# Minibinder changes against a Clostridium CatB-related O-acetyltransferase

Target, a CatB-related O-acetyltransferase from Clostridium (possibly a single domain): MIIGNDVWIGRRTTILSGVNIGNGVSIGANSVIAKDIPNYAIVAGNPAKIIRYKFDTETINKLLEISWWDWELEDLRRIVPILQSGNVKALIDYYNKNIK

Starting binder: DEFKEIFEILIPLFYYHSSIIAKVLGRPDAFDKEGIALKYFKHKGITYLLIDDNGEFSLERLN

Predicted starting complex, target first:
Amino acid sequence: MIIGNDVWIGRRTTILSGVNIGNGVSIGANSVIAKDIPNYAIVAGNPAKIIRYKFDTETINKLLEISWWDWELEDLRRIVPILQSGNVKALIDYYNKNIK
Amino acid sequence: DEFKEIFEILIPLFYYHSSIIAKVLGRPDAFDKEGIALKYFKHKGITYLLIDDNGEFSLERLN
């Protein structure tokens, strides 16, 4: 079992042995996870199924590339409002100006 | 101290994710604080687990 970065797991959720959870995944409460979950999926239910993805494929690939969770703590603190807004363009602009 | 800084960064992000799930599922009980919710976060080789135990946050370093 590998659990990725920036993963949120709702209350009373069961993850079966050997399942891999991608980066940026959110799991609804009371779910049973029996299969691998792709990056940035939102899943729920028993058995869990994908409700939707958080972003389109191009955006997900960019987020995985920039790996914001590895940035210096100073930068992480500064981008909290950007992350809370879901404004991926602002996050990418920050990356290009301050990280790249 | 990095532990404290990580803790302070993760709490607002936890609430944001919690609200997204509640909205997507359309269920008021998604705001229910009963039971334990978790956030995995990895930073420079260290795995952190943010624990929401009935509205009380704590942070554990797993490695």
């Amino acid at each position: 079992m590998i659990i990725g970065n920036d993963v949120w797991i709702g209350r009373r959720t069961t993850i079966l042995s050997g399942v891999n959870i991608g980066n940026g995944v959110s799991i609804g409460a009371n779910s049973v996870i029996a299969k691998d979950i792709p990056n940035y999926a939102i899943v729920a239910g028993n058995p869990a199924k994908i409700i939707r993805y958080k972003f389109d494929t191009e955006t997900i690939n960019k987020l995985l590339e920039i790996s914001w969770w590895d940035w210096e703590l100073e930068d992480l603190r500064r981008i909290v409002p950007i992350l809370q807004s879901g404004n991926v363009k602002a996050l990418i602009d920050y990356y290009n100006k301050n990280i790249k | 101290d990095e532990f404290k800084e990580i803790f302070e960064i993760l709490i607002p992000l936890f609430y944001y994710h919690s609200s997204i799930i509640a909205k997507v599922l359309g269920r008021p009980d998604a705001f229910d604080k009963e039971g334990i919710a978790l956030k995995y976060f990895k930073h420079k080789g260290i795995t952190y687990l943010l624990i929401d135990d009935n509205g009380e946050f704590s942070l554990e370093r797993l490695n």

All structures and binding effects described here came from prediction, and none was measured.

## L38→E

Note: L38→E was expected to strengthen the complex. This binder strand position paired with target I9 through backbone hydrogen bonding before and after. Elsewhere, binder L13 gained contact with target W68, and the backbone of binder K44 bonded to target D70. The glutamate side chain found no partner, so local contacts did not explain the gain. The candidate became the running best.

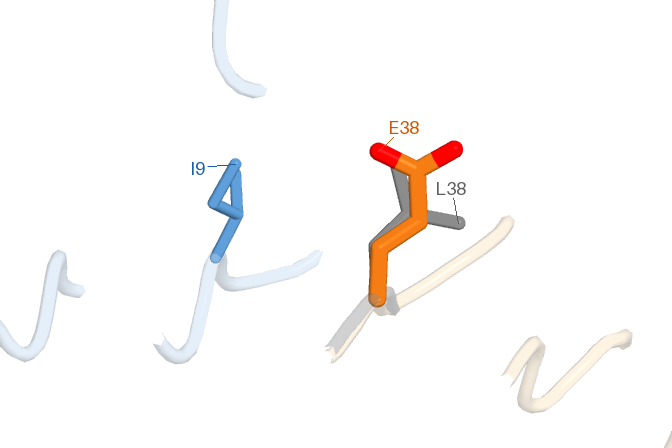
Binder L38→E beside target I9, with the old side chain gray, the new one orange and target residues blue. Here and below, any dashes link polar atoms that lie close in one sampled model; the text counts only contacts that most of the models share.

## E38→M

The predicted affinity class for E38→M was essentially unaltered. Methionine kept the backbone pairing and laid its side chain against target I9, while binder K44 lost its bond to target D70. A negative charge at position 38 therefore seemed unnecessary. E38 stayed.

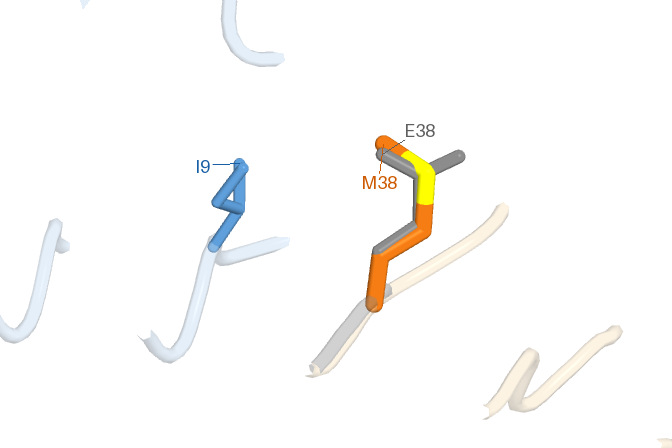
Binder E38→M beside target I9.

## S18→A + F31→P

Assessed S18→A + F31→P; the binder was predicted to outperform the running best. Helix position 18 touched target W8 with either side chain, and loop position 31 had no steady partner with either. Binder D29 newly met target G28 and A29, hydrogen bonding to the latter's backbone. Binder L25 left target A44, and binder D32 lost a backbone bond to target R11.

Alanine favors helices and proline restricts loops, so either might have helped position the binder. Both changes were carried forward.

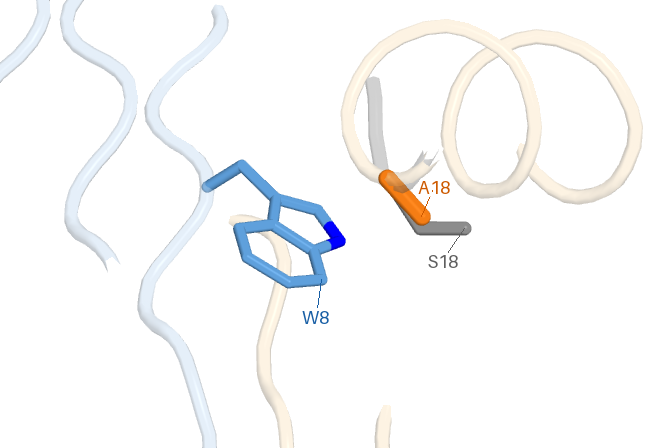
Binder S18→A beside target W8.

## L13→I

In the model, L13→I amounted to a neutral change for binding. Leucine had reached from the binder helix to target W68 and L83, whereas isoleucine, which branches nearer the backbone, kept only L83. Binder Y16 picked up target G86, and binder H17 lost hydrogen bonds to target D6 and K54. Either hydrophobic shape appeared acceptable, and L13 remained.

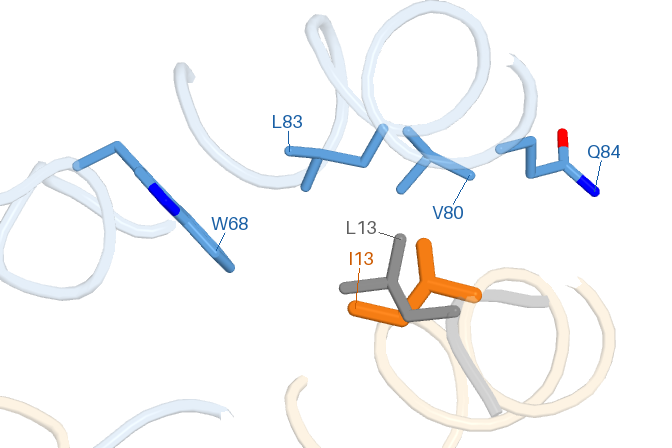
Binder L13→I with target W68, V80, L83 and Q84.

## K33→W

Note: K33→W was expected to weaken the complex greatly. The backbone of binder K33 had hydrogen bonded to target R11, but tryptophan made no lasting contact. Binder H43 also switched its backbone partner from target W69 to W71, and binder K44 lost its bond to target D70. The bulky ring may have disfavored the loop shape that met R11. The change was dropped.

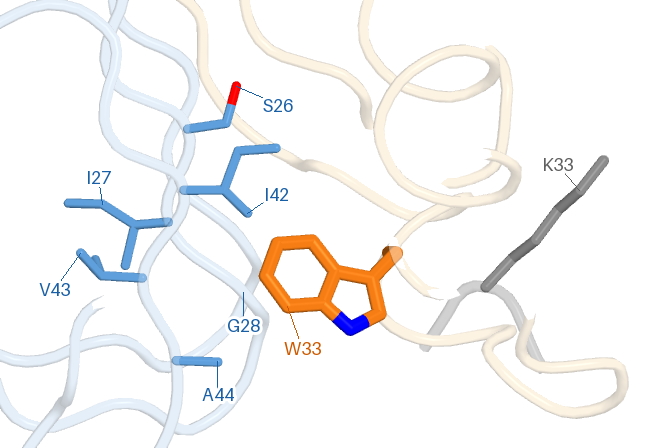
Binder K33→W, with the old binder laid onto the new pose, and target S26, I27, G28, I42, V43 and A44.

## E34→L + D52→E

Predicted affinity for E34→L + D52→E was severely compromised. Binder loop residue E34 had made a backbone hydrogen bond to target R12. D52, on the binder's second strand, had held target R11 by a salt bridge and a backbone bond. Neither replacement engaged the target steadily, and binder D29 let go of target G28 and A29.

Glutamate preserved the charge at 52 but not the bridge, hinting that reach mattered, although the two changes could not be judged separately. Neither was kept.

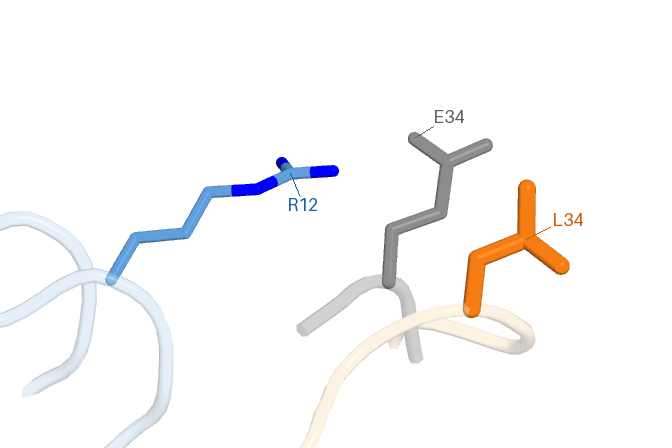
Binder E34→L beside target R12.

## H17→R + L25→I

Assessed H17→R + L25→I; the modelled binder fell far below the running best. From the helix, binder H17 had hydrogen bonded to target D6, S26 and K54 while resting against D6 and W8. Arginine only grazed target K54 and G86. Isoleucine at 25 made firmer contact with target I51, but binder L13 and A18 lost target W68 and W8, respectively.

A long, positive side chain plausibly fitted poorly beside target K54, though its effect was not isolated. The pair was discarded.

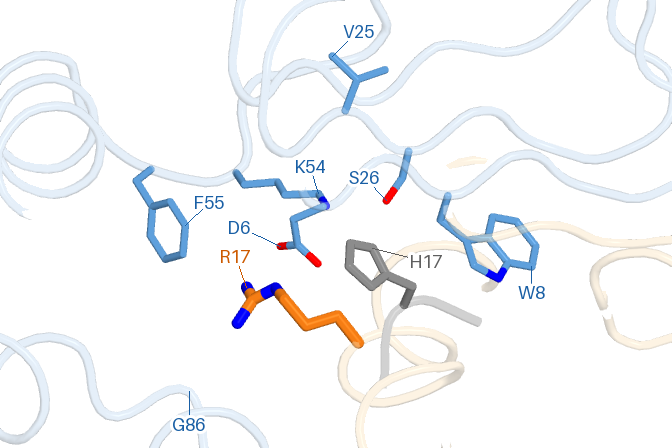
Binder H17→R with target D6, W8, V25, S26, K54, F55 and G86.

## E5→K

E5→K came out as a neutral change for predicted binding. Both side chains leaned from the binder helix onto target L73, and the salt bridge moved from target R77 to E74. With partners of both signs nearby, this position seemed able to use either charge. E5 was retained.

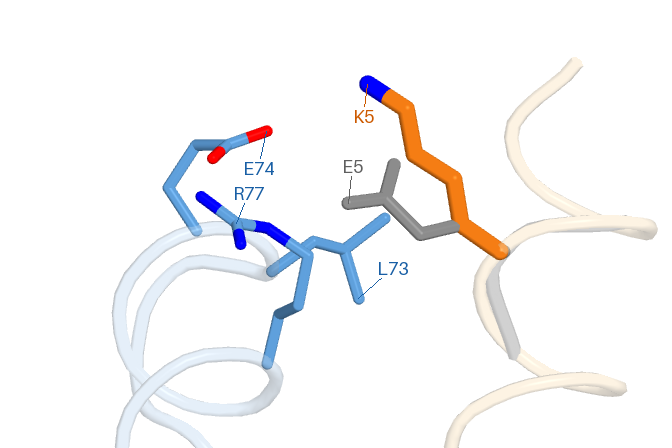
Binder E5→K with target L73, E74 and R77.

## H17→F + E38→D

Note: H17→F + E38→D was expected to leave the complex much weaker. Phenylalanine touched target D6, W8 and W68 but could not reproduce histidine's hydrogen bonds. Aspartate preserved the backbone pairing with target I9. Along the helix, binder I9, P12 and I21 lost contact with target V80, Q84 and G28, respectively.

Burying polar target groups against a nonpolar ring may have been costly, as may aspartate's poor strand propensity. The running best stood.

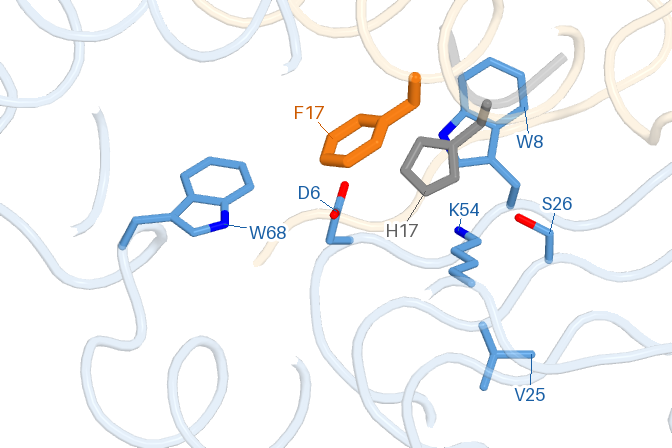
Binder H17→F with target D6, W8, V25, S26, K54 and W68.

## K44→F

The computed affinity class for K44→F was about the same. In the loop after the first binder strand, lysine had formed a salt bridge with target E72 and a backbone bond to target D70. Phenylalanine simply lay against E72, and binder H43 shifted its bond from target W69 to W71. The bridge appeared dispensable, but K44 stayed.

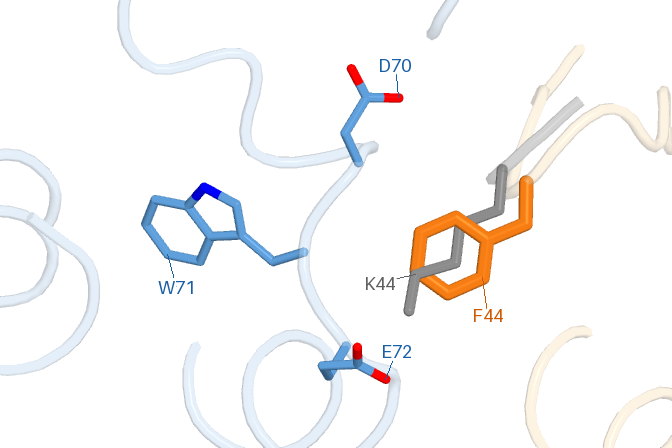
Binder K44→F with target D70, W71 and E72.

## E38→Y + Y40→R

Assessed E38→Y + Y40→R; the binder was predicted to underperform the running best. Both strand positions kept their backbone pairing, and Y38 added contact with target I9. Binder Y40 had covered target I3 and I9, whereas arginine reached only I3. Nearby, binder K42 lost its bond to the target I3 backbone and its side contact with N5.

An aromatic ring probably suited those isoleucines better than a charged chain, though this pair alone could not establish that. Neither change was adopted.

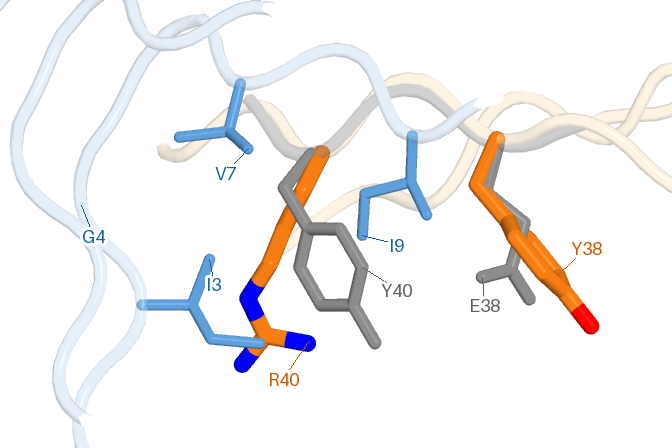
Binder E38→Y + Y40→R with target I3, G4, V7 and I9.

## K39→Y

The model rated K39→Y an upgrade to binding. On the binder strand, lysine had offered a salt bridge to target D6. Tyrosine hydrogen bonded to D6 instead and spread across target D6, V7 and W8. The helix gained too: binder F14 made a backbone bond to target W8, binder I20 met target K54, and binder I21 met target I27, although binder I9 lost target V80.

The ring likely helped by covering nonpolar surface while still satisfying the aspartate. This candidate became the running best.

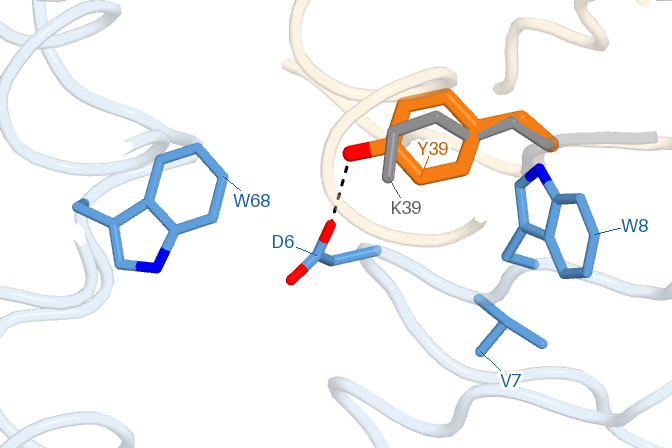
Binder K39→Y with target D6, V7, W8 and W68.

## H17→Y

Note: H17→Y was expected to leave the complex roughly unchanged. Tyrosine kept the hydrogen bond to target D6 and the contact with D6 and W8, but not the bonds to target S26 and K54. Binder I20 and I21 also shed contacts. Set beside the arginine and phenylalanine candidates, each of which carried a second change, this suggested a preference for a ring able to bond to D6. H17 remained.

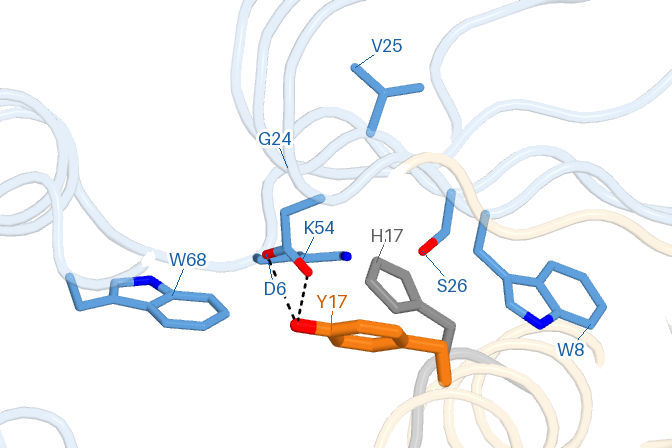
Binder H17→Y with target D6, W8, G24, V25, S26, K54 and W68.

## V24→S + H43→Y

Predicted affinity for V24→S + H43→Y was effectively unaltered. Binder helix residue V24 had nestled against target I42, I51 and R52, and serine traded that for a hydrogen bond to R52. On the strand, binder H43 had bonded to the target W69 backbone and touched D70 and L73. Tyrosine bonded to the backbone of target W71 and L73 and touched L73 and L76. Both changes may have been tolerated, or one may have offset the other. Neither was carried forward.

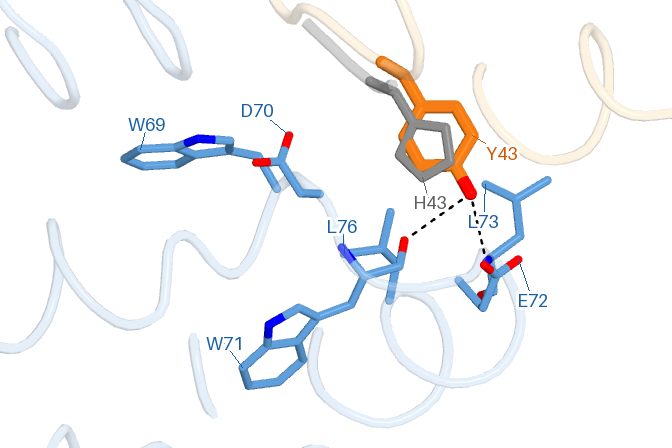
Binder H43→Y with target W69, D70, W71, E72, L73 and L76.

## E38→Y

Assessed E38→Y alone; the modelled binder performed like the running best. Backbone pairing with target I9 persisted, and binder A37 moved from target R11 to G10. This pointed to Y40→R as the likelier cost in the earlier pair, with the caveat that binder position 39 had since changed. E38 stayed.

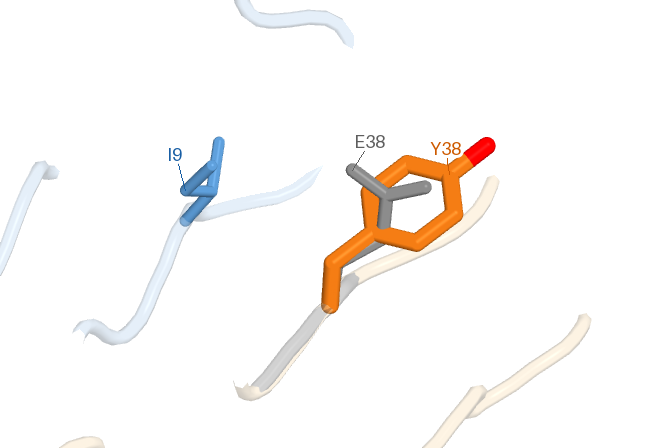
Binder E38→Y beside target I9.

## I36→L + K44→Q

I36→L + K44→Q was computed to be neutral for binding. Binder strand position 36 only brushed target residues I9 through R12 with either side chain. Glutamine at 44 kept the backbone bond to target D70, added further contact there, and replaced the salt bridge to target E72 with a hydrogen bond. Again the charge seemed optional, and the running best was unchanged.

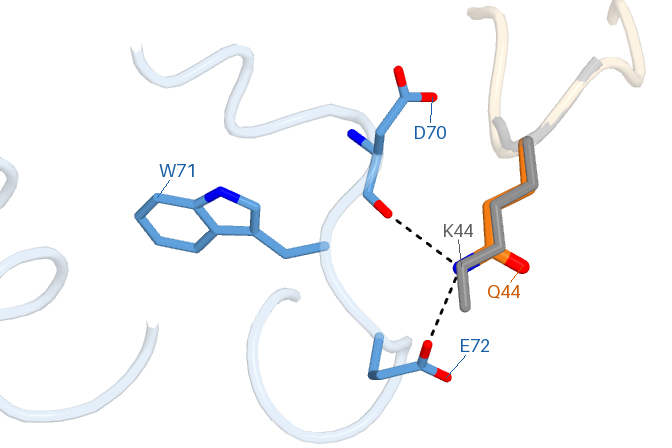
Binder K44→Q with target D70, W71 and E72.

## A18→S + I36→K

Note: A18→S + I36→K was expected to make little difference to the complex. Serine touched target W8 as alanine had, and lysine at 36 stayed at the fringe of the interface. Restoring serine without evident cost hinted that F31→P had mattered more in the earlier gain, though neither change was ever tested alone. A18 and I36 were retained.

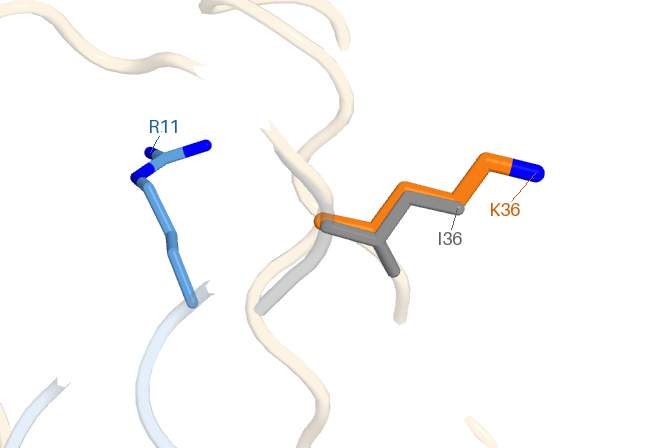
Binder I36→K beside target R11.

## K44→R + D52→I

Modelled affinity for K44→R + D52→I was compromised. Arginine preserved the salt bridge to target E72 and added contact with target D70. Isoleucine at 52 gave up both the bridge and the backbone bond to target R11, leaving only a glancing touch. Some helix contacts also disappeared. Because position 44 had accepted varied side chains, losing binder D52 was the more plausible cause. The pair was dropped.

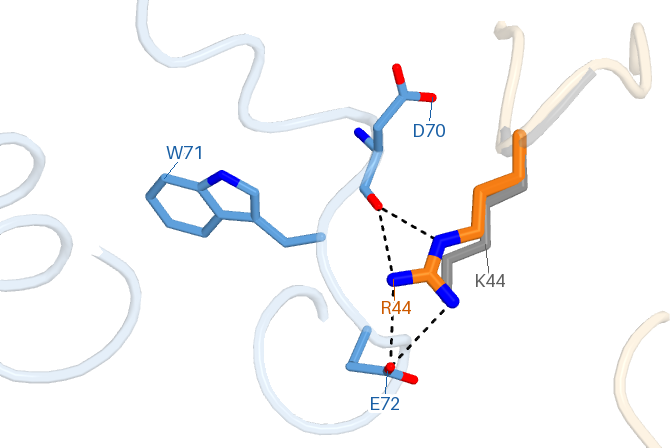
Binder K44→R with target D70, W71 and E72.

## Y39→R

Assessed Y39→R; the binder was predicted to perform far worse than the running best. Arginine made a salt bridge with target D6 and touched W8, but no longer lay across D6 and V7. Binder F14 lost its backbone bond to target W8, and binder H17 and I20 lost their close packing against target D6 and K54, respectively. As with lysine, charge pairing apparently could not replace the ring's broad fit. Y39 stayed.

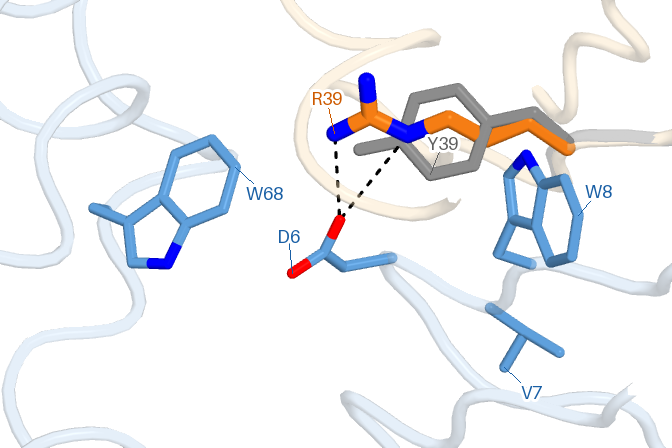
Binder Y39→R with target D6, V7, W8 and W68.

## The overall best

The best design carried S18→A + F31→P + L38→E + K39→Y. It was predicted to bind far better than the starting binder, and its interface was modelled with confidence.

Final binder: DEFKEIFEILIPLFYYHASIIAKVLGRPDAPDKEGIAEYYFKHKGITYLLIDDNGEFSLERLN

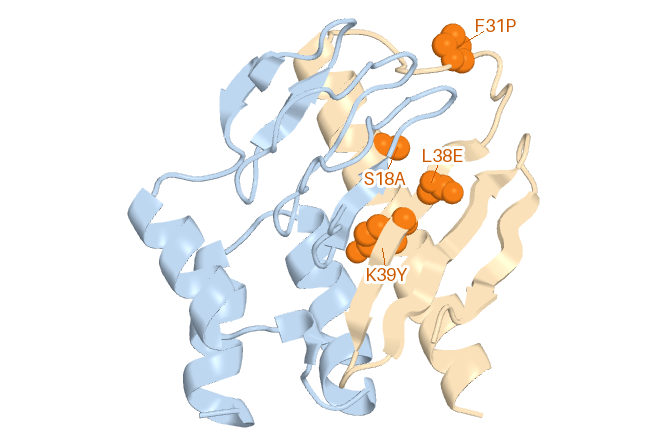
The whole final complex, with the target pale blue, the binder pale orange and side chains differing from the start as orange spheres.

## What this target wants

The predictions favored a binder strand whose positions 38 and 40 paired with the backbone of target D6, V7 and I9. The clearest side-chain preference was tyrosine at binder 39, covering target D6, V7 and W8; lysine and arginine did worse despite forming salt bridges. Tyrosine also appeared preferable to arginine at 40, over target I3 and I9. Position 38 accepted glutamate, methionine or tyrosine, while leucine fared less well.

On the binder helix, the models favored a hydrogen-bonding ring, histidine or tyrosine, at 17, and accepted alanine or serine at 18 beside target W8. Hydrophobic binder residues I6, I9, L13, F14, I21 and F41 supplied much of the remaining packing, although only position 13 was varied.

Around target R11 and R12, the predictions favored keeping the binder loop with P31, K33 and E34, together with the short acidic D52. They argued against tryptophan at 33 and, less certainly because the changes came in pairs, against replacing E34 or D52 or putting arginine or phenylalanine at 17. Binder positions 5, 36 and 44 tolerated varied chemistry, and extra contacts there brought no predicted gain.